# Predicted edits to a minibinder for RNA 2',3'-cyclic phosphodiesterase

The target is RNA 2',3'-cyclic phosphodiesterase from Candidatus Pacearchaeota; the sequence shown may be one domain of it.

Target sequence: MNTTRTFICIDFPSEIIKEITRVQGLIKRKKFTGKLTKPENLHLTLKFLGNINEEVLKKVQTQLSKIKFPQLECRLVQTGTFNYKLRPRIAWIKILGLNKLQKQIDTTIDSFPQEKRFMSHLTIARIKYTKTPKELINHISQIKTKPLKFQINEFKIKSSELKSPTPIYKTLETYQSTPPTKPKQK

Starting binder sequence: MTPEELLKEFLKENEGKHISQSAFAALAEKFEDPELKEVLILAAMSANGDITEEELIEEFLLIIKEQDQ

Structure prediction before any mutation:
Amino acid sequence: MNTTRTFICIDFPSEIIKEITRVQGLIKRKKFTGKLTKPENLHLTLKFLGNINEEVLKKVQTQLSKIKFPQLECRLVQTGTFNYKLRPRIAWIKILGLNKLQKQIDTTIDSFPQEKRFMSHLTIARIKYTKTPKELINHISQIKTKPLKFQINEFKIKSSELKSPTPIYKTLETYQSTPPTKPKQK
Amino acid sequence: MTPEELLKEFLKENEGKHISQSAFAALAEKFEDPELKEVLILAAMSANGDITEEELIEEFLLIIKEQDQ
Repeated sequence: MNTTRTFICIDFPSEIIKEITRVQGLIKRKKFTGKLTKPENLHLTLKFLGNINEEVLKKVQTQLSKIKFPQLECRLVQTGTFNYKLRPRIAWIKILGLNKLQKQIDTTIDSFPQEKRFMSHLTIARIKYTKTPKELINHISQIKTKPLKFQINEFKIKSSELKSPTPIYKTLETYQSTPPTKPKQK
Repeated sequence: MTPEELLKEFLKENEGKHISQSAFAALAEKFEDPELKEVLILAAMSANGDITEEELIEEFLLIIKEQDQ
């Protein structure tokens, strides 16, 4: 029986990927051991489904196809870290505009546990060690993101396959928002 | 039960299975220390395909063992 590692996510426009990559470059100006999130992995997972077979996938796809949602206005807000014992572990960018869609997906896919702790924080670096933890925390928190707003018109269901050197992602289906009909005049 | 014992029990329960991000987050919810709970939940929910299940397990162990540093 074939199963595939499957998740529901959004991708970002190229200008947002470019800004995130710029921020990651600024993070690297302070030394630490760890990993920057690769550009191909800069997607925000809304719900992880795990390894599911084709029958379960088809049921999920049918459920997702019934979701109606508007074009979402999103924005990057601030950078920060999540720390343990005053040591930074994860550097993130906060993204606004996705909580409503995530909740809608979560309640629609009722054969899976709900994501009660969804945080709309995109991980951009994982930090294993730094000699100067307070300096790194302050550095990351003071990075200025460009005040970019962007539109999200779709979400996707994807599979991943663990292969060296990086996972391979395949978009299984894309779900479109209700498109705007025309700009309001005035 | 200690965080290390909880992780061992979790791994035994999931032996031979793929372990979802939600399962790692559920494990993290069992920890009593609120700061430890929060960091492990975030680590689990932010694994965007950049790390393997094994690497996430190692990350949990690393964080759990650093309680005293």

Nothing here was measured in a lab: the structures are computed, and each edit's effect is called from how a structure prediction model scores the interface.

## Trial 1: p.Glu38Phe

Is the binder predicted to be a worse binder after p.Glu38Phe than the baseline, which here is the starting design?

Prediction: Yes, it is expected to bind worse, so the baseline stays as it is. Residue 38 lies on the binder's helix 3. In the baseline, Glu38 has no steady contact with the target, so the edit removes no clear partner. The model does not place the Phe38 variant with confidence, so its new surroundings can't be read. The contacts leave this result unexplained.

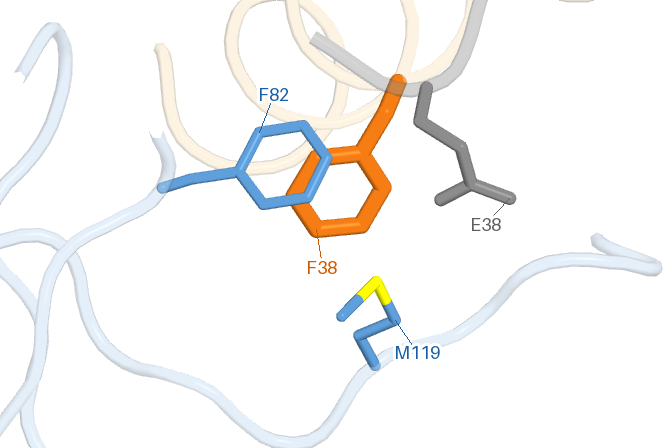
Close-up of p.Glu38Phe laid onto the earlier design's pose, with the target's Phe82 and Met119; the old side chain is gray, the new one orange and the target's residues blue. In every panel, a dashed line is a polar contact in that particular model; the text follows the consensus of the predictions, so the two can differ.

## Trial 2: p.Ser46Gly

Does p.Ser46Gly leave predicted binding intact?

Prediction: Yes, essentially untouched, and the baseline is kept. Ser46, on helix 3, touches the target's Thr123 and hydrogen-bonds to its Arg126. Glycine has no side chain to do either job. The variant's pose is uncertain, so what replaces those contacts is unknown. A cautious inference is that this polar side chain contributes little here that the design can't do without.

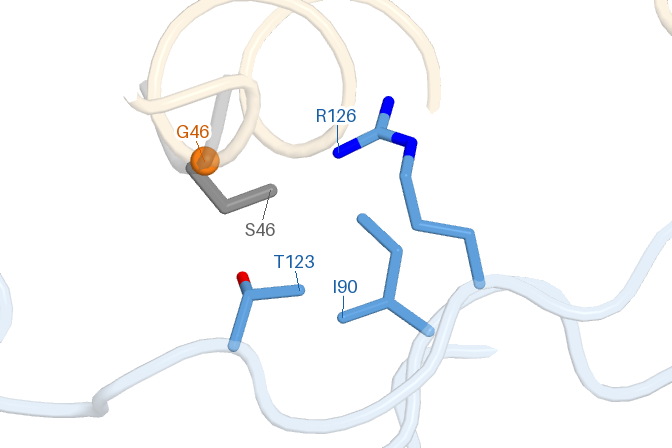
Close-up of p.Ser46Gly with the target's Ile90, Thr123 and Arg126.

## Trial 3: p.Asp50Glu

Does p.Asp50Glu improve predicted binding to the target?

Prediction: No, it is expected to make binding worse, and the baseline doesn't change. Asp50 sits in the loop before helix 4, against the target's Thr37 and Asn41, with a hydrogen bond to Asn41. Glutamate keeps the negative charge but is one carbon longer. The model gives no trustworthy position for it. The likely reason is size: the pocket that suits the shorter acid may not suit the longer one.

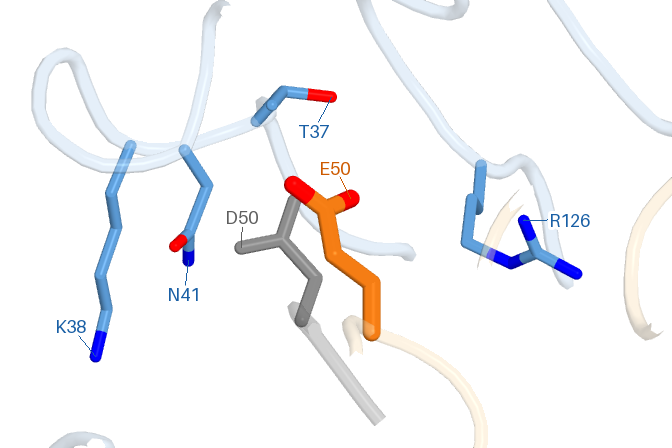
Close-up of p.Asp50Glu laid onto the earlier design's pose, with the target's Thr37, Lys38, Asn41 and Arg126.

## Trial 4: p.Val39Glu with p.Asp50Glu

I'd be very thankful if you could tell me whether the variant with p.Val39Glu and p.Asp50Glu is predicted to lose or gain affinity relative to the baseline.

Prediction: It loses affinity, and neither edit is carried forward. Val39, on helix 3, rests against the target's Tyr84 and Arg89, while Asp50 holds Thr37 and Asn41 as before. The new pose is again too uncertain to read. Since p.Asp50Glu alone is already predicted to be harmful, it may account for the loss. Whether the charged Glu39 adds to the harm can't be separated out.

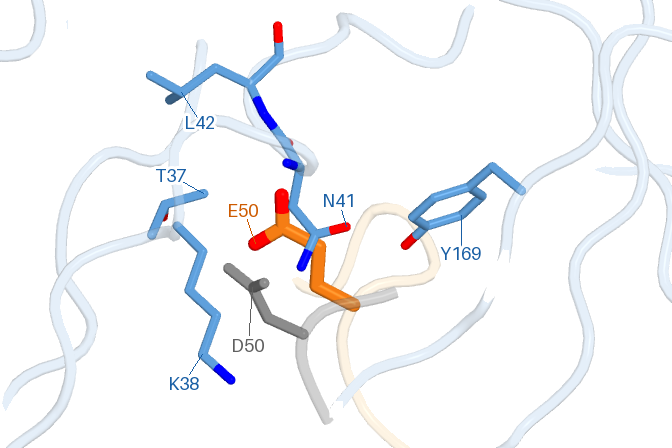
Close-up of p.Asp50Glu, from the variant laid onto the earlier design's pose, with the target's Thr37, Lys38, Asn41, Leu42 and Tyr169.

## Trial 5: p.Glu59Leu

Is the binder predicted to be a worse binder after p.Glu59Leu than the baseline is?

Prediction: Yes, it is expected to bind worse, so Glu59 remains. This helix 4 residue forms a salt bridge with the target's Arg126. Leucine is uncharged and cannot form one. The variant's own contacts are not confidently modelled, but losing a negative partner for a positively charged arginine is a plausible reason for the drop.

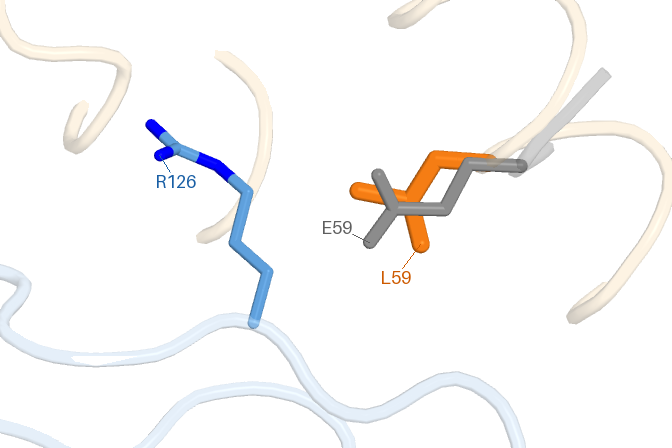
Close-up of p.Glu59Leu with the target's Arg126.

## Trial 6: p.Val39Ala

Does p.Val39Ala leave predicted binding intact?

Prediction: Yes, essentially untouched, and the baseline stays. On helix 3, Val39 touches the target's Tyr84 and Arg89; the smaller Ala39 keeps Tyr84 but loses Arg89. Elsewhere, the binder's Ser46 shifts its contacts toward Ile90, and its Glu58 gains a salt bridge with the target's Lys128. These gains may offset the lost contact, which would fit a result close to even.

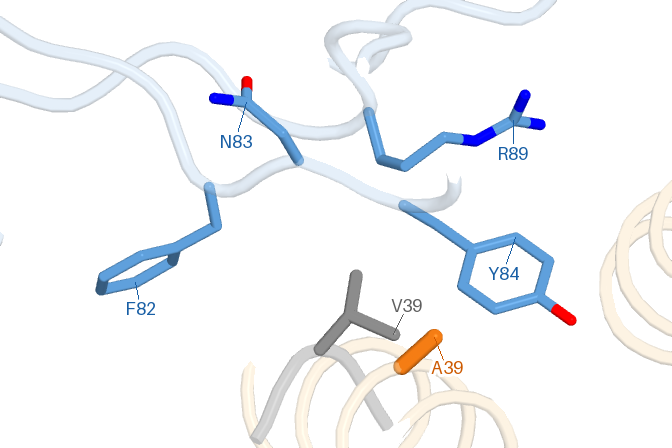
Close-up of p.Val39Ala with the target's Phe82, Asn83, Tyr84 and Arg89.

## Trial 7: p.Leu62Asp with p.Gln67Ala

Do p.Leu62Asp and p.Gln67Ala together improve predicted binding to the target?

Prediction: Yes, and both edits are carried into the new baseline. Both positions are on helix 4. Leu62 lies against the target's Lys128; Asp62 has only slight contact with Arg89 and Lys128. Gln67 makes little contact with Tyr84 and Lys85, whereas Ala67 settles against Tyr84. The binder's Glu58 also gains a salt bridge with Lys128. An acid near two positive residues is a sensible match in charge, but the edits came as a pair, so neither can be credited alone.

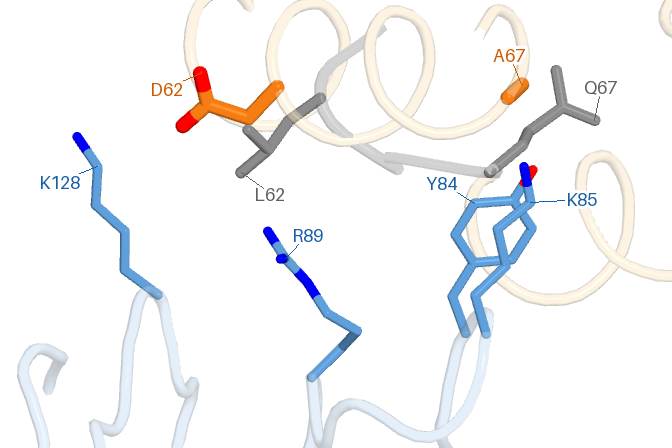
Close-up of p.Gln67Ala and p.Leu62Asp with the target's Tyr84, Lys85, Arg89 and Lys128.

## Trial 8: p.Gln21Glu with p.Leu42Gln

I'd be very thankful if you could tell me whether the variant with p.Gln21Glu and p.Leu42Gln is predicted to gain or lose affinity relative to the baseline.

Prediction: It gains affinity, by a large margin, and both edits join the baseline. Gln21, on helix 2, hydrogen-bonds to the target's Arg5 and touches Phe48. Glu21 keeps Phe48 and turns the link to Arg5 into a salt bridge. On helix 3, residue 42 stays against Phe82 as either leucine or glutamine. The binder's Asp33 gains a hydrogen bond to Tyr84, and its Asp62 now forms a salt bridge with Arg89. Opposite charges at Arg5 probably help, though the trial doesn't isolate either edit.

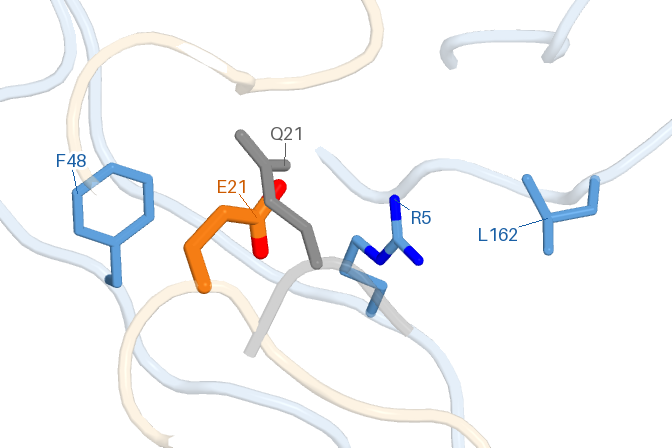
Close-up of p.Gln21Glu with the target's Arg5, Phe48 and Leu162.

## Trial 9: p.Val39Tyr with p.Ala43Ile

Is the binder predicted to be a worse binder after p.Val39Tyr and p.Ala43Ile than the baseline is?

Prediction: Yes, far worse, so both edits are dropped. Both sit on helix 3. Tyr39 keeps Val39's contacts with the target's Phe82, Tyr84 and Arg89 and adds Asn83. Ile43 gains Ile90, but the hydrogen bond from the backbone of residue 43 to Arg126 disappears. Other losses include Asp33's hydrogen bond to Tyr84 and Glu35's to the backbone of Lys85. Perhaps the added bulk disturbs the fit of the helix, but the pair doesn't show which edit is to blame.

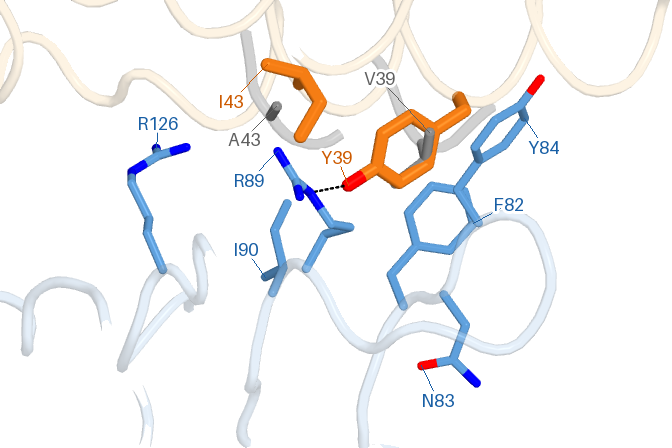
Close-up of p.Val39Tyr and p.Ala43Ile with the target's Phe82, Asn83, Tyr84, Arg89, Ile90 and Arg126.

## Trial 10: p.Ser46Gly

Does p.Ser46Gly, tried again on the newer baseline, leave predicted binding intact?

Prediction: Yes, and it is expected to improve it, so Gly46 enters the baseline. On helix 3, Ser46 now hydrogen-bonds to the target's Thr123 and Arg126; Gly46 has only faint contact with either. Meanwhile the binder's Glu38 reaches Phe82 and its Met45 reaches Met119. The direct losses do not explain a gain, and the same edit was roughly neutral on the starting design. Its value seems to depend on the surrounding sequence.

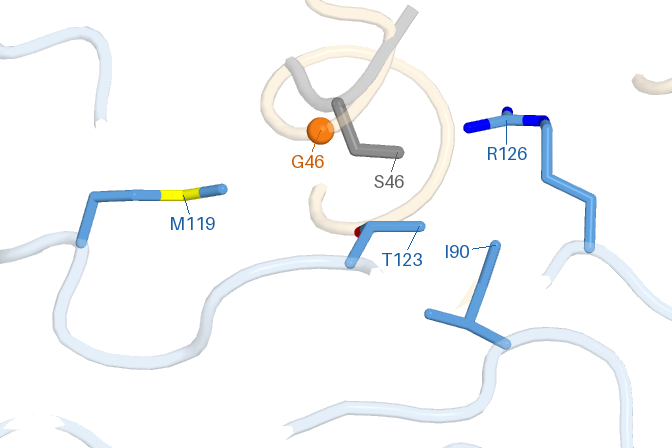
Close-up of p.Ser46Gly with the target's Ile90, Met119, Thr123 and Arg126.

## Trial 11: p.Ile41Thr with p.Ala43Ser

Do p.Ile41Thr and p.Ala43Ser together improve predicted binding to the target?

Prediction: No, the pair is roughly neutral, and the baseline is unchanged. On helix 3, Thr41 stays against the target's Arg117, as Ile41 did. Ser43 keeps the backbone hydrogen bond to Arg126 and adds one from its side chain. Some neighboring contacts appear, such as Glu29 against Arg117, and others vanish, such as Met45 against Met119. Both edits are small and keep the main local contacts, which may be why little changes.

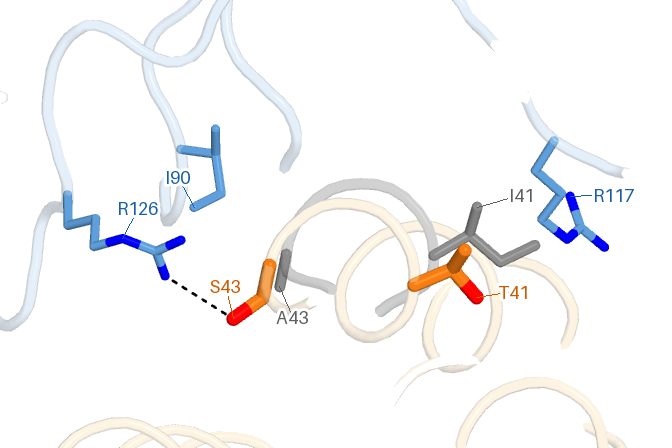
Close-up of p.Ala43Ser and p.Ile41Thr with the target's Ile90, Arg117 and Arg126.

## Trial 12: p.Glu38Phe

I'd be very thankful if you could tell me whether the p.Glu38Phe variant, now built on the newer baseline, is predicted to lose or gain affinity.

Prediction: Neither gain nor loss, so Glu38 stays. In this baseline, Glu38 on helix 3 touches the target's Phe82 and forms a salt bridge with Arg117. Phe38 gives up the charge pairing, keeps Phe82 and adds Met119. Hydrophobic contact may roughly repay the lost salt bridge here. On the starting design the same edit was predicted to be harmful, so phenylalanine is at best tolerated.

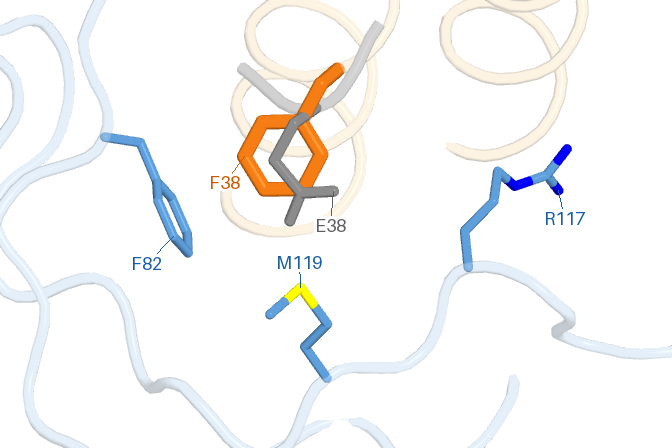
Close-up of p.Glu38Phe with the target's Phe82, Arg117 and Met119.

## Trial 13: p.Ile63Leu

Is the binder predicted to be a worse binder after p.Ile63Leu than the baseline is?

Prediction: No, it is expected to bind about the same, and the baseline keeps Ile63. This helix 4 residue lies against the target's Tyr84 and Arg89, and Leu63 does too. Isoleucine and leucine are equally large and both hydrophobic, which probably explains the even result. A few contacts shift elsewhere, including His18 moving from Asn51 to Leu162.

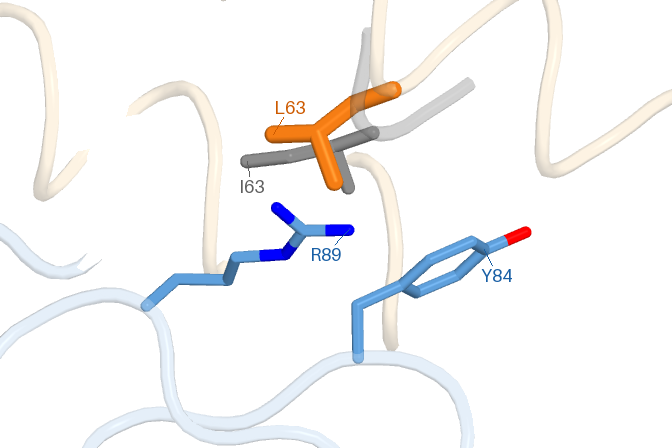
Close-up of p.Ile63Leu with the target's Tyr84 and Arg89.

## Trial 14: p.Glu66Gly

Does p.Glu66Gly leave predicted binding intact?

Prediction: Yes, essentially untouched, though the edit isn't carried forward. Near the end of helix 4, Glu66 touches the target's Tyr84, forms salt bridges with Arg87 and Arg89, and hydrogen-bonds to Lys85 through its backbone. Gly66 retains only a weak contact with Arg87, while the binder's Ala67 gains Lys85. So many lost contacts would suggest a penalty, yet none is predicted. The salt bridges here may simply contribute little.

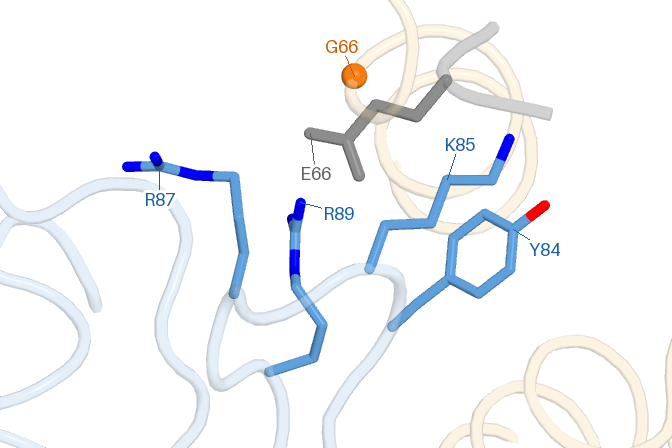
Close-up of p.Glu66Gly with the target's Tyr84, Lys85, Arg87 and Arg89.

## Trial 15: p.Met45Tyr with p.Ile51Leu

Do p.Met45Tyr and p.Ile51Leu together improve predicted binding to the target?

Prediction: No, they are expected to make binding worse, and the baseline holds. On helix 3, Tyr45 keeps Met45's contacts with the target's Phe48 and Met119 and even adds a hydrogen bond to Glu115. In the loop, Leu51 stays against Arg126 as Ile51 did. Nothing is visibly lost, so the contacts don't explain the decline, nor do they show which edit causes it.

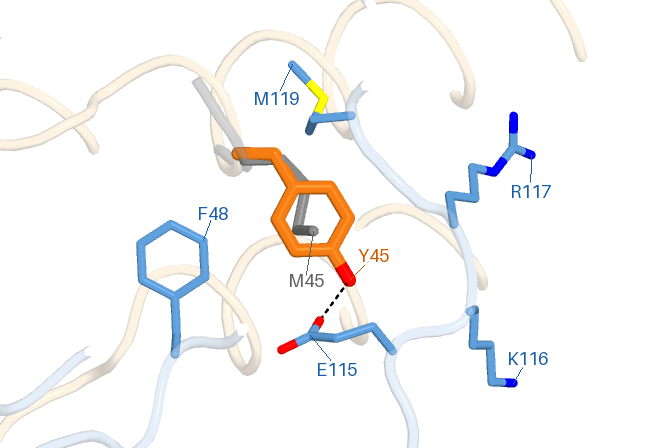
Close-up of p.Met45Tyr with the target's Phe48, Glu115, Lys116, Arg117 and Met119.

## Trial 16: p.Asp50Glu with p.Glu66Leu

I'd be very thankful if you could tell me whether the variant with p.Asp50Glu and p.Glu66Leu is predicted to lose or gain affinity relative to the baseline.

Prediction: It loses affinity, and both edits are set aside. The loop's Glu50 still touches the target's Thr37 and Asn41 but loses Asp50's hydrogen bonds to Asn41 and to the backbone of Lys38. On helix 4, Leu66 loses the salt bridges with Arg87 and Arg89. Removing Glu66's side chain was neutral in the glycine trial, so the longer acid at 50 is the likelier culprit, though the pairing leaves some doubt.

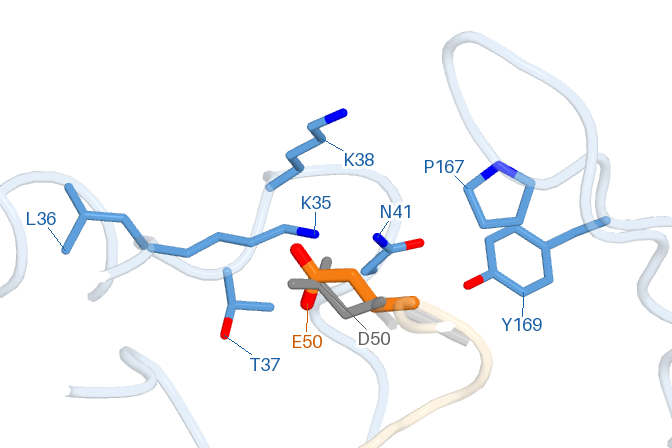
Close-up of p.Asp50Glu with the target's Lys35, Leu36, Thr37, Lys38, Asn41, Pro167 and Tyr169.

## Trial 17: p.Met45Leu with p.Gly46His

Is the binder predicted to be a worse binder after p.Met45Leu and p.Gly46His than the baseline is?

Prediction: Yes, far worse, so neither edit is kept. On helix 3, Leu45 holds the target's Phe48 but loses Met119. His46 gains hydrogen bonds to Thr123 and to the backbone of His121, where Gly46 made little contact. More contacts, then, accompany a much poorer prediction. Bulk at 46 may be unwelcome, but the contacts don't prove it, and the two edits aren't separated.

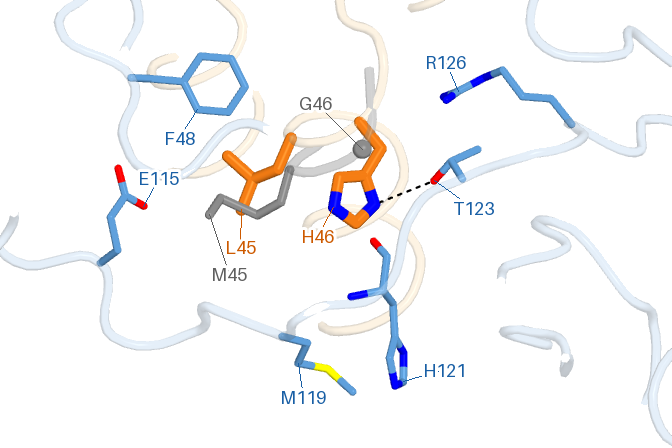
Close-up of p.Gly46His and p.Met45Leu with the target's Phe48, Glu115, Met119, His121, Thr123 and Arg126.

## The overall best and what this target wants

The overall best is the baseline set in trial 10. It carries p.Gln21Glu, p.Leu42Gln, p.Ser46Gly, p.Leu62Asp and p.Gln67Ala, and is predicted to bind far better than the starting design.

Final binder sequence: MTPEELLKEFLKENEGKHISESAFAALAEKFEDPELKEVLIQAAMGANGDITEEELIEEFLDIIKEADQ

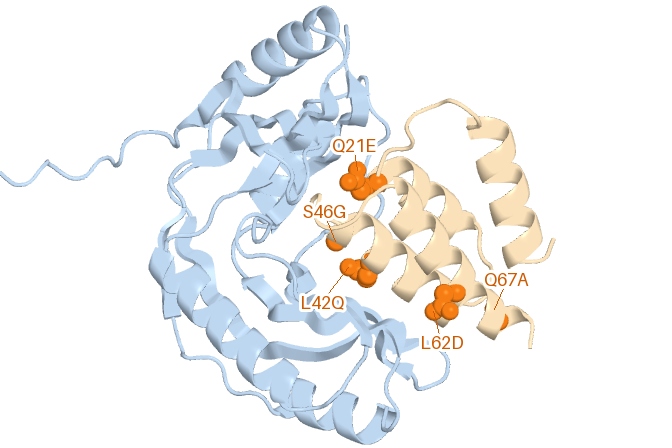
The whole final complex, with the target in pale blue, the binder in pale orange and the side chains that differ from the start as orange spheres.

This target offers many positive charges, and the predictions favor acids facing them. Glu59 opposite Arg126 is the clearest case, since leucine there is predicted to hurt. Glu21 at Arg5 and Asp62 at Arg89 fit the same idea, though each arrived with a partner edit. Glu29 at Arg117 and Glu55 at Lys35 also form salt bridges, but were never edited. A salt bridge isn't always worth much: Glu66 can become glycine at little predicted cost.

In the loop, the predictions favor aspartate at 50, beside Thr37, Lys38 and Asn41. Glutamate does worse in every trial that includes it, once on its own.

Around Phe82 and Tyr84, the predictions favor modest side chains that fit closely. Position 39 accepts valine or alanine; glutamate and tyrosine appear only in losing pairs. Position 63 accepts isoleucine or leucine, and Ala67 fits against Tyr84. At 43, alanine serves well and serine seems tolerated, while isoleucine belongs to a pair predicted to be far worse.

Near Phe48 and Met119, keeping Met45 is the safer choice, since both pairs that replace it fall short. Glycine at 46 is neutral or helpful depending on the background, and histidine there is suspect. Above all, avoid judging an edit by its number of contacts: some predicted losers gain them, and some winners give them up.